# Variants of a minibinder against a cyanobacterial DUF433 protein

The target was a DUF433 domain-containing protein from Cyanophyceae.

Target sequence: MSTTLTDIGTLIVSTPGICGGRPRITGTRMSVMSIAIDYNAGMTVEEILQEFPHLNLGQIYAALTYYHVNKFSIDQEITAYYEECDRLEKEQLNSLLASALKTKINPLLYKNKGVKDSSKN

Starting binder sequence: MPYYEDLSPESVKEIAREIAANPEKGIPPFRVGFDFFREAGESDDPRENEEYVKIFVLEYIKYLKNN

In silico complex, binder last:
């Protein structure tokens, strides 16, 4: 395998349809935003390397450099990410509650009077 | 491009039980799931992880209630 010099600007790419078009490490689905989240949470570069064993130091440093140069934009992506997580959580909790109530109403109504339920106390 | 090809509903449940055996204090189950699949999974778009996170959260809560 031959070694070539890398233009470090090629280590980060944005591609429509991959990671929502957000900046990512070239050749991976690891976005700059994802690396920034872990770094801001206090993970060292060494800890990030352990969590993402398919990455190398050059890739991680490129992502962090990109983050710090484009901090406003990436911070907005992080905010949008957690806002979407919160929105999806509310949506899923509402769906789970509706399903539980439907199950409880249907089976419990027919078990009400004629059969001892010995499974719980 | 590396990704997890071995993820399945059953492997997600096993992961959920493993994490629930030593849960992080004060972190809601959905946040635990979204953070896990972002870090370990294929995507930083939570809509792409949503179905795995749903499976994860159900098993995670089930384990905590039973243990």
């Amino acid at each position: 395998m031959s070694t070539t010099l890398t233009d470090i600007g090629t280590l980060i790419v944005s591609t429509p349809g991959i990671c929502g078009g957000r900046p990512r490490i070239t050749g991976t689905r690891m976005s700059v935003m994802s690396i920034a989240i872990d770094y801001n949470a206090g993970m060292t570069v060494e800890e990030i390397l352990q969590e993402f064993p398919h990455l190398n130091l050059g890739q991680i440093y490129a992502a962090l450099t990109y983050y710090h140069v484009n901090k406003f934009s990436i911070d907005q992506e992080i905010t949008a990410y957690y806002e979407e997580c919160d929105r999806l959580e509310k949506e899923q909790l509402n769906s789970l509650l509706a399903s539980a109530l439907k199950t409880k109403i249907n089976p419990l109504l027919y078990k009400n009077k004629g059969v001892k339920d010995s499974s719980k106390n | 491009m590396p990704y997890y090809e071995d993820l399945s509903p059953e492997s997600v449940k096993e992961i959920a039980r493993e994490i629930a055996a030593n849960p992080e204090k004060g972190i809601p189950p959905f946040r635990v799931g979204f953070d896990f699949f972002r870090e370990a999974g294929e995507s930083d778009d939570p809509r792409e992880n949503e179905e795995y996170v749903k499976i994860f959260v159900l098993e995670y809560i089930k384990y905590l209630k039973n243990n």

All structures and outcomes here were computed rather than measured, and real binding may differ.

## D35Y + R38I

D35Y + R38I was predicted to make the binder bind far worse than the starting design, the first reference. In the binder's second helix, D35 had hydrogen-bonded to target Y82, while R38 had formed a salt bridge with target D38, hydrogen-bonded to S34 and lain against I37 and Y81. The candidate could not be placed reliably on the target. Isoleucine lacks arginine's reach, charge and side-chain hydrogen bonds, a plausible cause, although the tyrosine may have contributed.

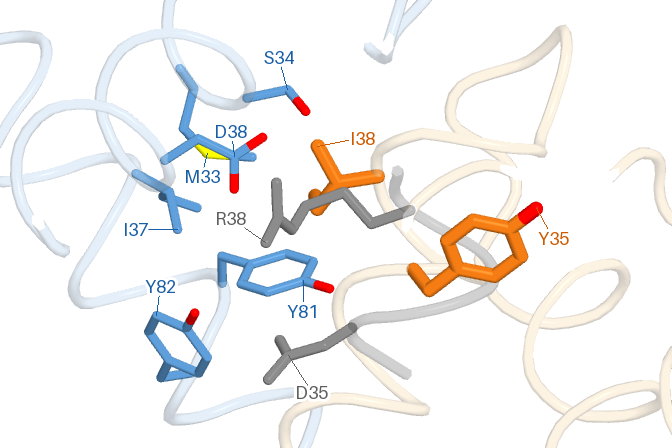
D35Y + R38I laid onto the reference pose near target S34, D38, Y81 and Y82, with old side chains gray, new ones orange and target residues blue. The close-ups each come from a single predicted structure, whose polar contacts are dashed; only those that persist from model to model count as bonds in the text.

## E50V

The model indicated that E50V strengthened the interface. E50, in the binder's third helix, had hydrogen-bonded to target Q92 but sat near the like charge of target E91. Valine instead packed against target L88 and Q92. Less repulsion and added nonpolar contact probably outweighed the losses, which included binder R38's hydrogen bond to the target S34 backbone and binder R47's salt bridge with target E84. This candidate became the reference.

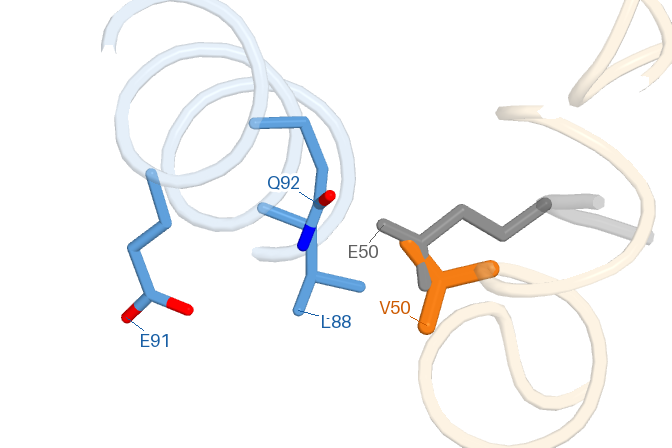
E50V beside target L88, E91 and Q92.

## D35K + G41Y

With D35K + G41Y, predicted affinity improved over the reference. K35 gave up the hydrogen bond to target Y82 and only grazed Y81, and Y41 made no lasting contact where glycine had brushed target R29. The binder shifted, however: its R38 regained the target S34 backbone, and its E42 hydrogen-bonded to the target R29 backbone. In exchange, binder F34 lost a backbone hydrogen bond to target Y81, and binder D44 left target C19. The benefit may have come from this reseating, and neither replacement could be credited alone. Both were carried forward.

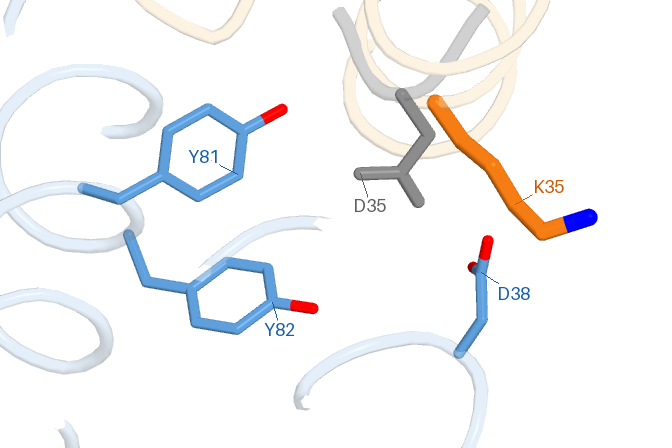
D35K near target D38, Y81 and Y82.

## F30R

Much weaker binding was computed for F30R. The binder's phenylalanine had rested on target E89, Q92 and L93, whereas arginine found no stable partner. The pose moved, bringing binder Y3 onto target H54 but breaking hydrogen bonds from binder R38 to target S34 and from binder E42 to target R29. Despite the nearby glutamate, this helical patch seemed to prefer a hydrophobic ring to a positive charge.

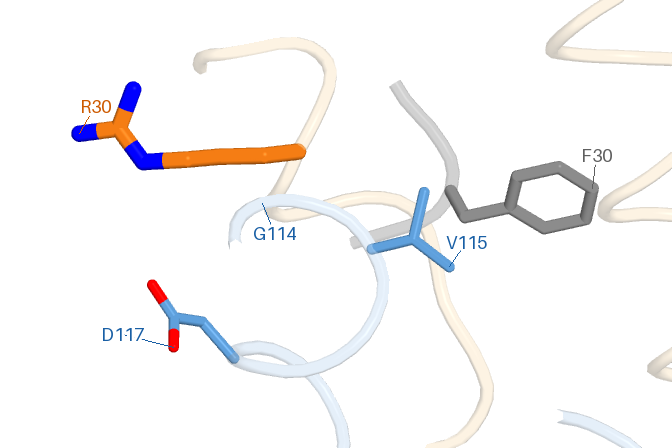
F30R with the old binder laid onto the new pose, near target G114, V115 and D117.

## F34Y

F34Y was a large predicted loss for binding. Both rings packed against target C85 and L88, so the contacts did not explain the result. One possibility is that the added hydroxyl was costly to bury.

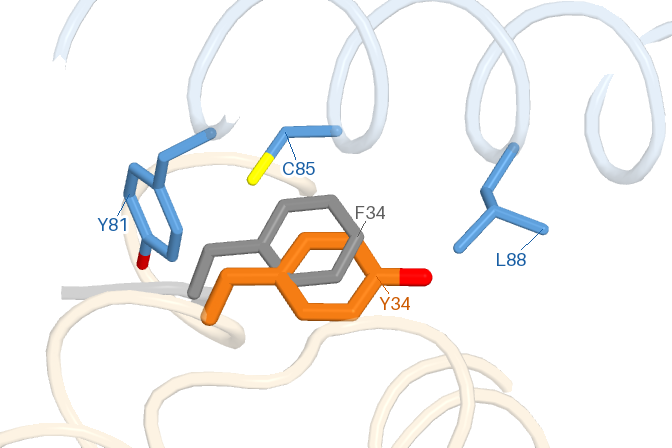
F34Y beside target Y81, C85 and L88.

## M1T + K54L

M1T + K54L was expected to make the binder bind better. Binder position 1 made no persistent contact before or after. In the third helix, K54 had only skimmed target Q92 and S95, whereas leucine settled against Q92. That packing was the likelier source of the gain, although the replacements were not tested apart. Both entered the reference.

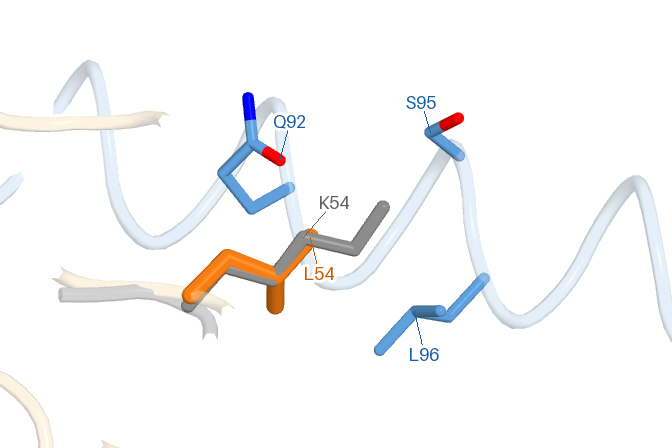
K54L beside target Q92, S95 and L96.

## R38Y

In the model, R38Y greatly weakened the interface, and no dependable pose emerged. Tyrosine can pack and hydrogen-bond, but it cannot reproduce the salt bridge with target D38, and its rigid ring probably could not engage target S34 as arginine had. This single replacement showed that binder position 38 mattered in its own right.

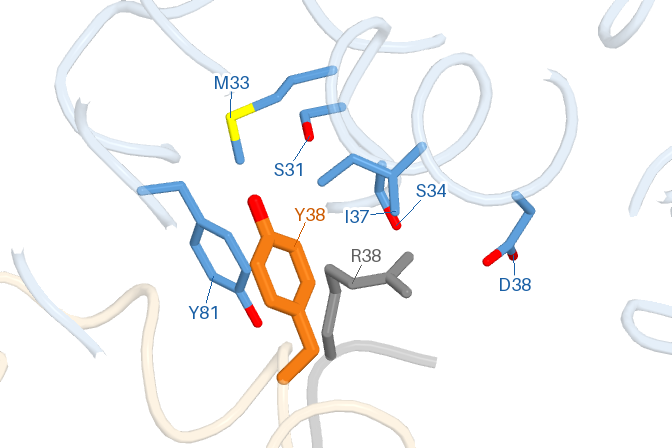
R38Y laid onto the reference pose near target S34, I37, D38 and Y81.

## F30I + R38L

With F30I + R38L, predicted affinity fell far below the reference. The candidate lost both the ring that had covered target E89, Q92 and L93 and the charged group that had held target S34 and D38. Its placement was uncertain, and the pair alone could not show how much each replacement cost.

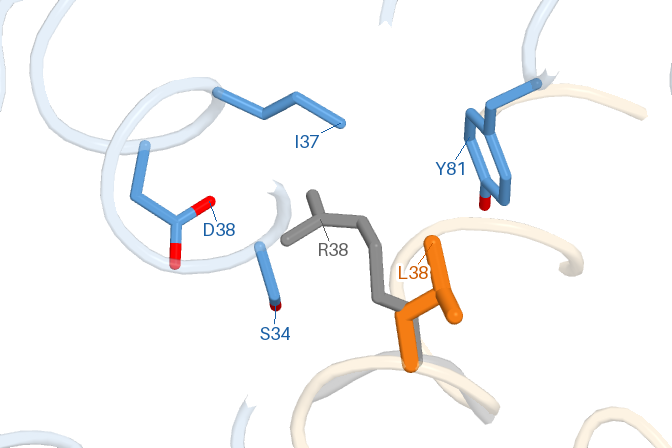
R38L laid onto the reference pose near target S34, I37, D38 and Y81.

## R38L + E42Y

Computed binding for R38L + E42Y was far weaker, with no trustworthy pose. Besides removing the arginine, this candidate altered the binder loop where E42 had hydrogen-bonded to target H54 and the R29 backbone and packed against both residues and M30. Neighboring polar attachments were probably disrupted together.

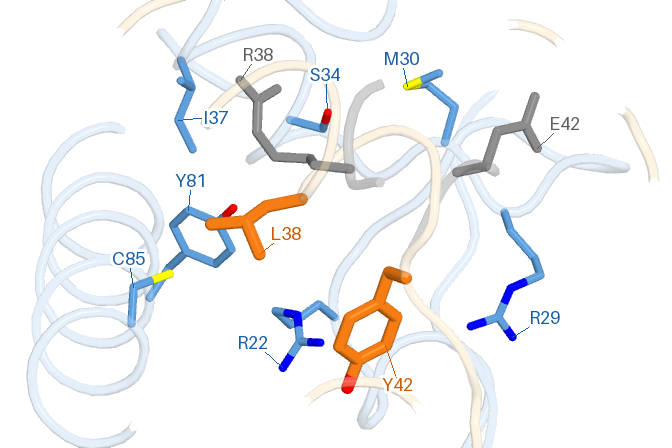
R38L + E42Y laid onto the reference pose near target R29, M30, S34, I37 and Y81.

## R38L + R47K

R38L + R47K was a heavy loss for predicted binding, and the binding mode was left unresolved. Binder R47 had simply leaned on target E84, and lysine preserved its charge. Losing R38's bonds to target S34 and D38 therefore looked the likelier cause, though this pair did not isolate it.

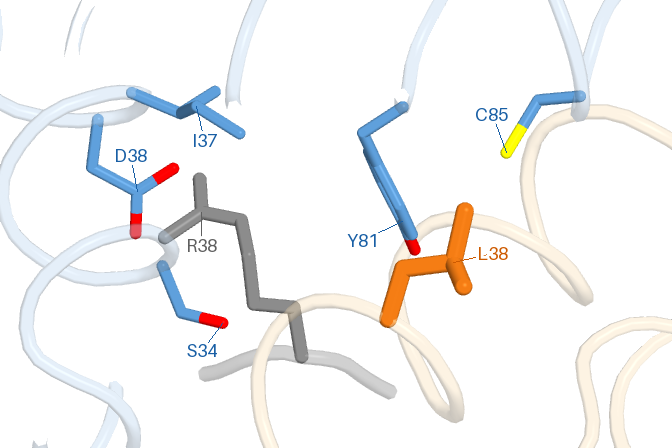
R38L near target S34, I37, D38, Y81 and C85.

## E39M + D45T

E39M + D45T made the binder bind far worse in the prediction. Binder E39 had packed against target D38 and F52, close to the negative charges of D38 and E51, while binder D45 had scarcely reached target R22. Methionine might have been expected to ease the repulsion, yet the candidate found no convincing pose. The contacts offered no clear explanation.

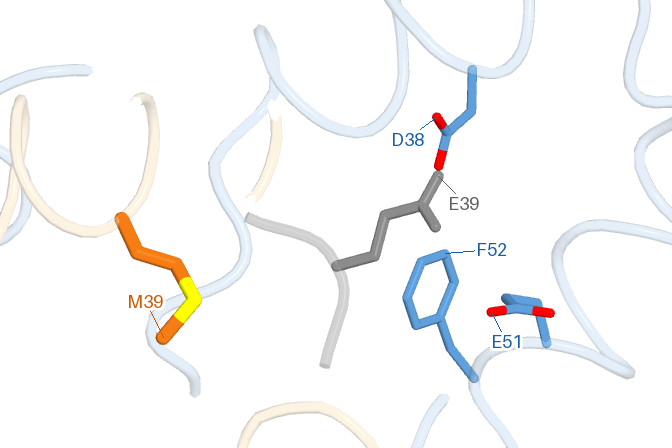
E39M laid onto the reference pose near target D38, E51 and F52.

## R38L

The model showed R38L alone severely weakening the interface, again without a reliable pose. Leucine might suit target I37 and Y81, but its side chain offers no polar bonds to S34 or D38. This replacement was enough to account for the earlier candidates that contained it, so those said little about F30I, E42Y or R47K.

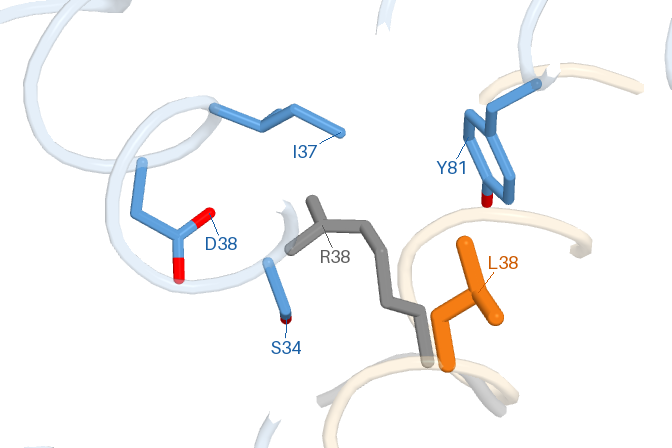
R38L laid onto the reference pose among target S34, I37, D38 and Y81.

## R47N + L54S

With R47N + L54S, expected affinity dropped sharply from the reference. Both replacements put shorter polar side chains on the binder's third helix, where R47 had met target E84 and L54 had met target Q92. Lost packing was a reasonable explanation, but the candidate could not be positioned with confidence, and the effects were not separated.

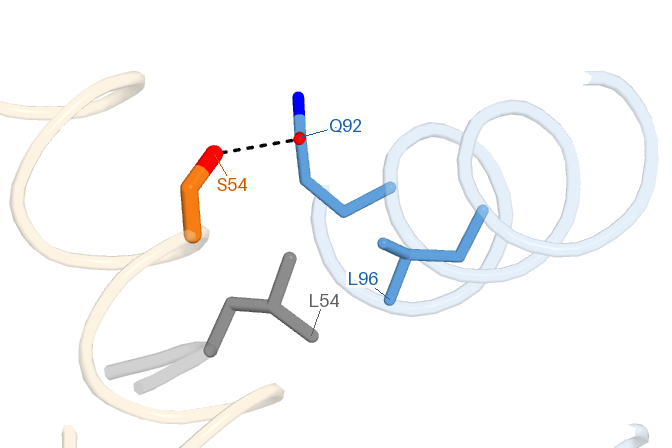
L54S near target Q92 and L96.

## L54I

Much weaker binding was computed for L54I. Isoleucine still touched target Q92, but binder P46 lost its packing with target L88, and binder V50 lost target Q92. Isoleucine branches closer to the backbone than leucine and is less comfortable in a helix, so it may have disturbed how the third helix sat.

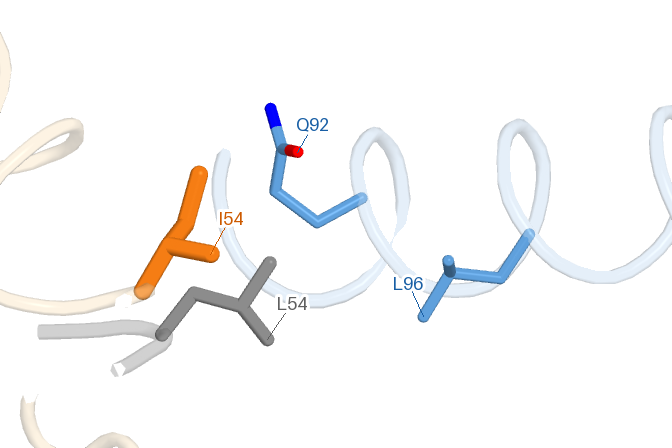
L54I beside target Q92 and L96.

## E42S + L54I

E42S + L54I was a large modelled loss for binding. Serine still touched target R29 but lost the glutamate's hydrogen bonds and its packing with target M30 and H54, while I54 stayed against target Q92. Since L54I had been very damaging alone, the serine's share was unclear.

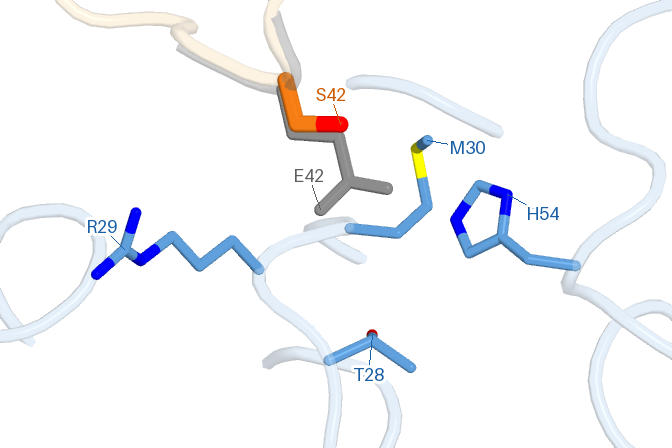
E42S near target T28, R29, M30 and H54.

## E42Y + V50K

E42Y + V50K was predicted to make the binder bind worse. Of the glutamate's contacts, Y42 kept only the packing with target R29. K50 stayed on target L88 and formed a salt bridge with E91 but left Q92, and binder E39 no longer packed against target D38. The new salt bridge apparently did not repay these losses.

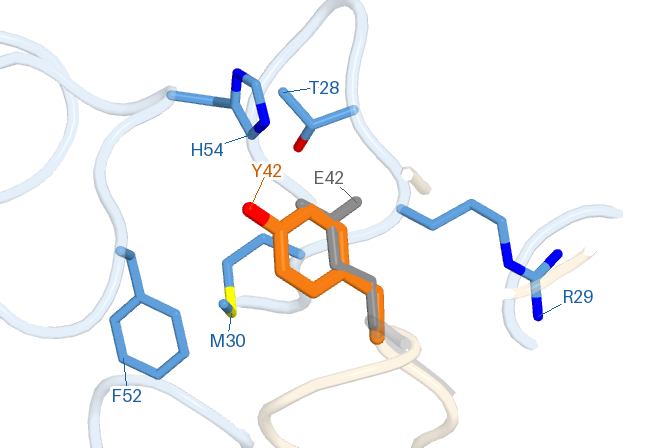
E42Y near target R29, M30, F52 and H54.

## F30D + R47K

According to the model, F30D + R47K greatly weakened the interface, leaving no well-defined pose. Aspartate removed the ring from target E89, Q92 and L93 and would have put a negative charge near E89. That seemed more disruptive than the conservative change facing target E84, and it agreed with F30R, although R47K was never tested alone.

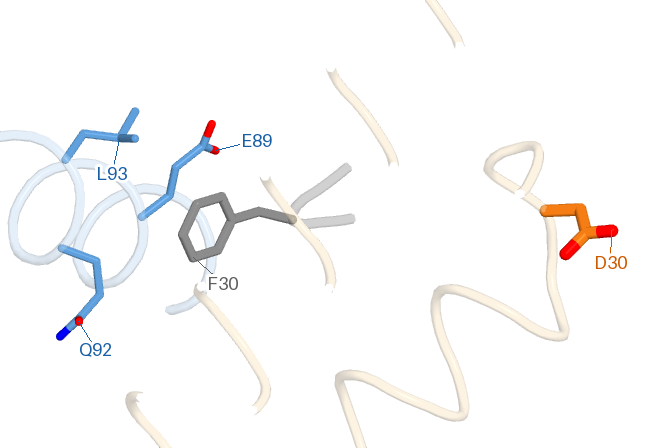
F30D laid onto the reference pose near target E89, Q92 and L93.

## E42V + D45T

With E42V + D45T, predicted affinity diminished relative to the reference. Valine packed against target R29 and M30 but lost H54 and the glutamate's hydrogen bonds. Binder T45 and the D44 backbone gained hydrogen bonds to target R22. Binder R47 traded packing with target E84 for a salt bridge with E91, and binder P46 left target L88. Again, new polar contacts seemed unable to make up for what was lost.

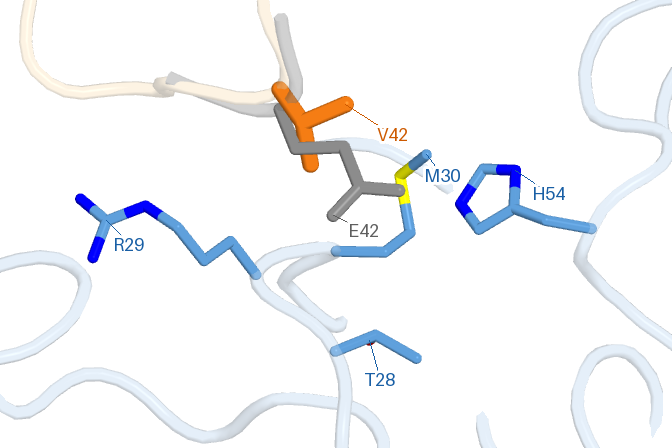
E42V near target T28, R29, M30 and H54.

## M1T + D35K + G41Y + E50V + K54L

The best design overall carried these five replacements and was predicted to bind far better than the start, with a confidently modelled interface.

Final binder sequence: TPYYEDLSPESVKEIAREIAANPEKGIPPFRVGFKFFREAYESDDPRENVEYVLIFVLEYIKYLKNN

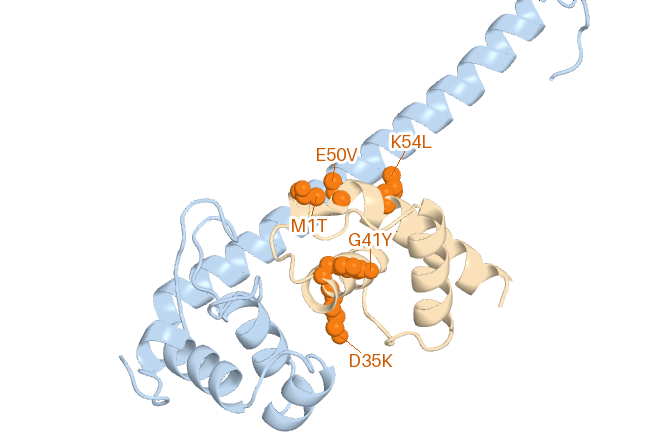
The final complex, with the target pale blue, the binder pale orange and the side chains that differ from the start as orange spheres.

## What this target wants from a binder

On the binder's second helix, the predictions favored arginine at 38, bonding to target S34 and D38, and phenylalanines at 30 and 34, covering the target helix from C85 to L93. In the following loop they favored glutamate at 42, reaching target R29 and H54, although it was only ever replaced alongside another residue. On the third helix they favored nonpolar side chains facing target L88 and Q92: valine at 50 and specifically leucine at 54.

Binder R31, D44 and E48 formed salt bridges with target D86, R22 and R29, respectively, and binder P46 lay against target Y81, E84, C85 and L88. These positions were never varied, so their requirements remained untested.

The predictions argued against uncharged residues at binder position 38, charged ones at 30, and an acid at 50 beside target E91. They also warned against assuming that similar side chains are interchangeable, since F34Y and L54I each cost a great deal of predicted binding.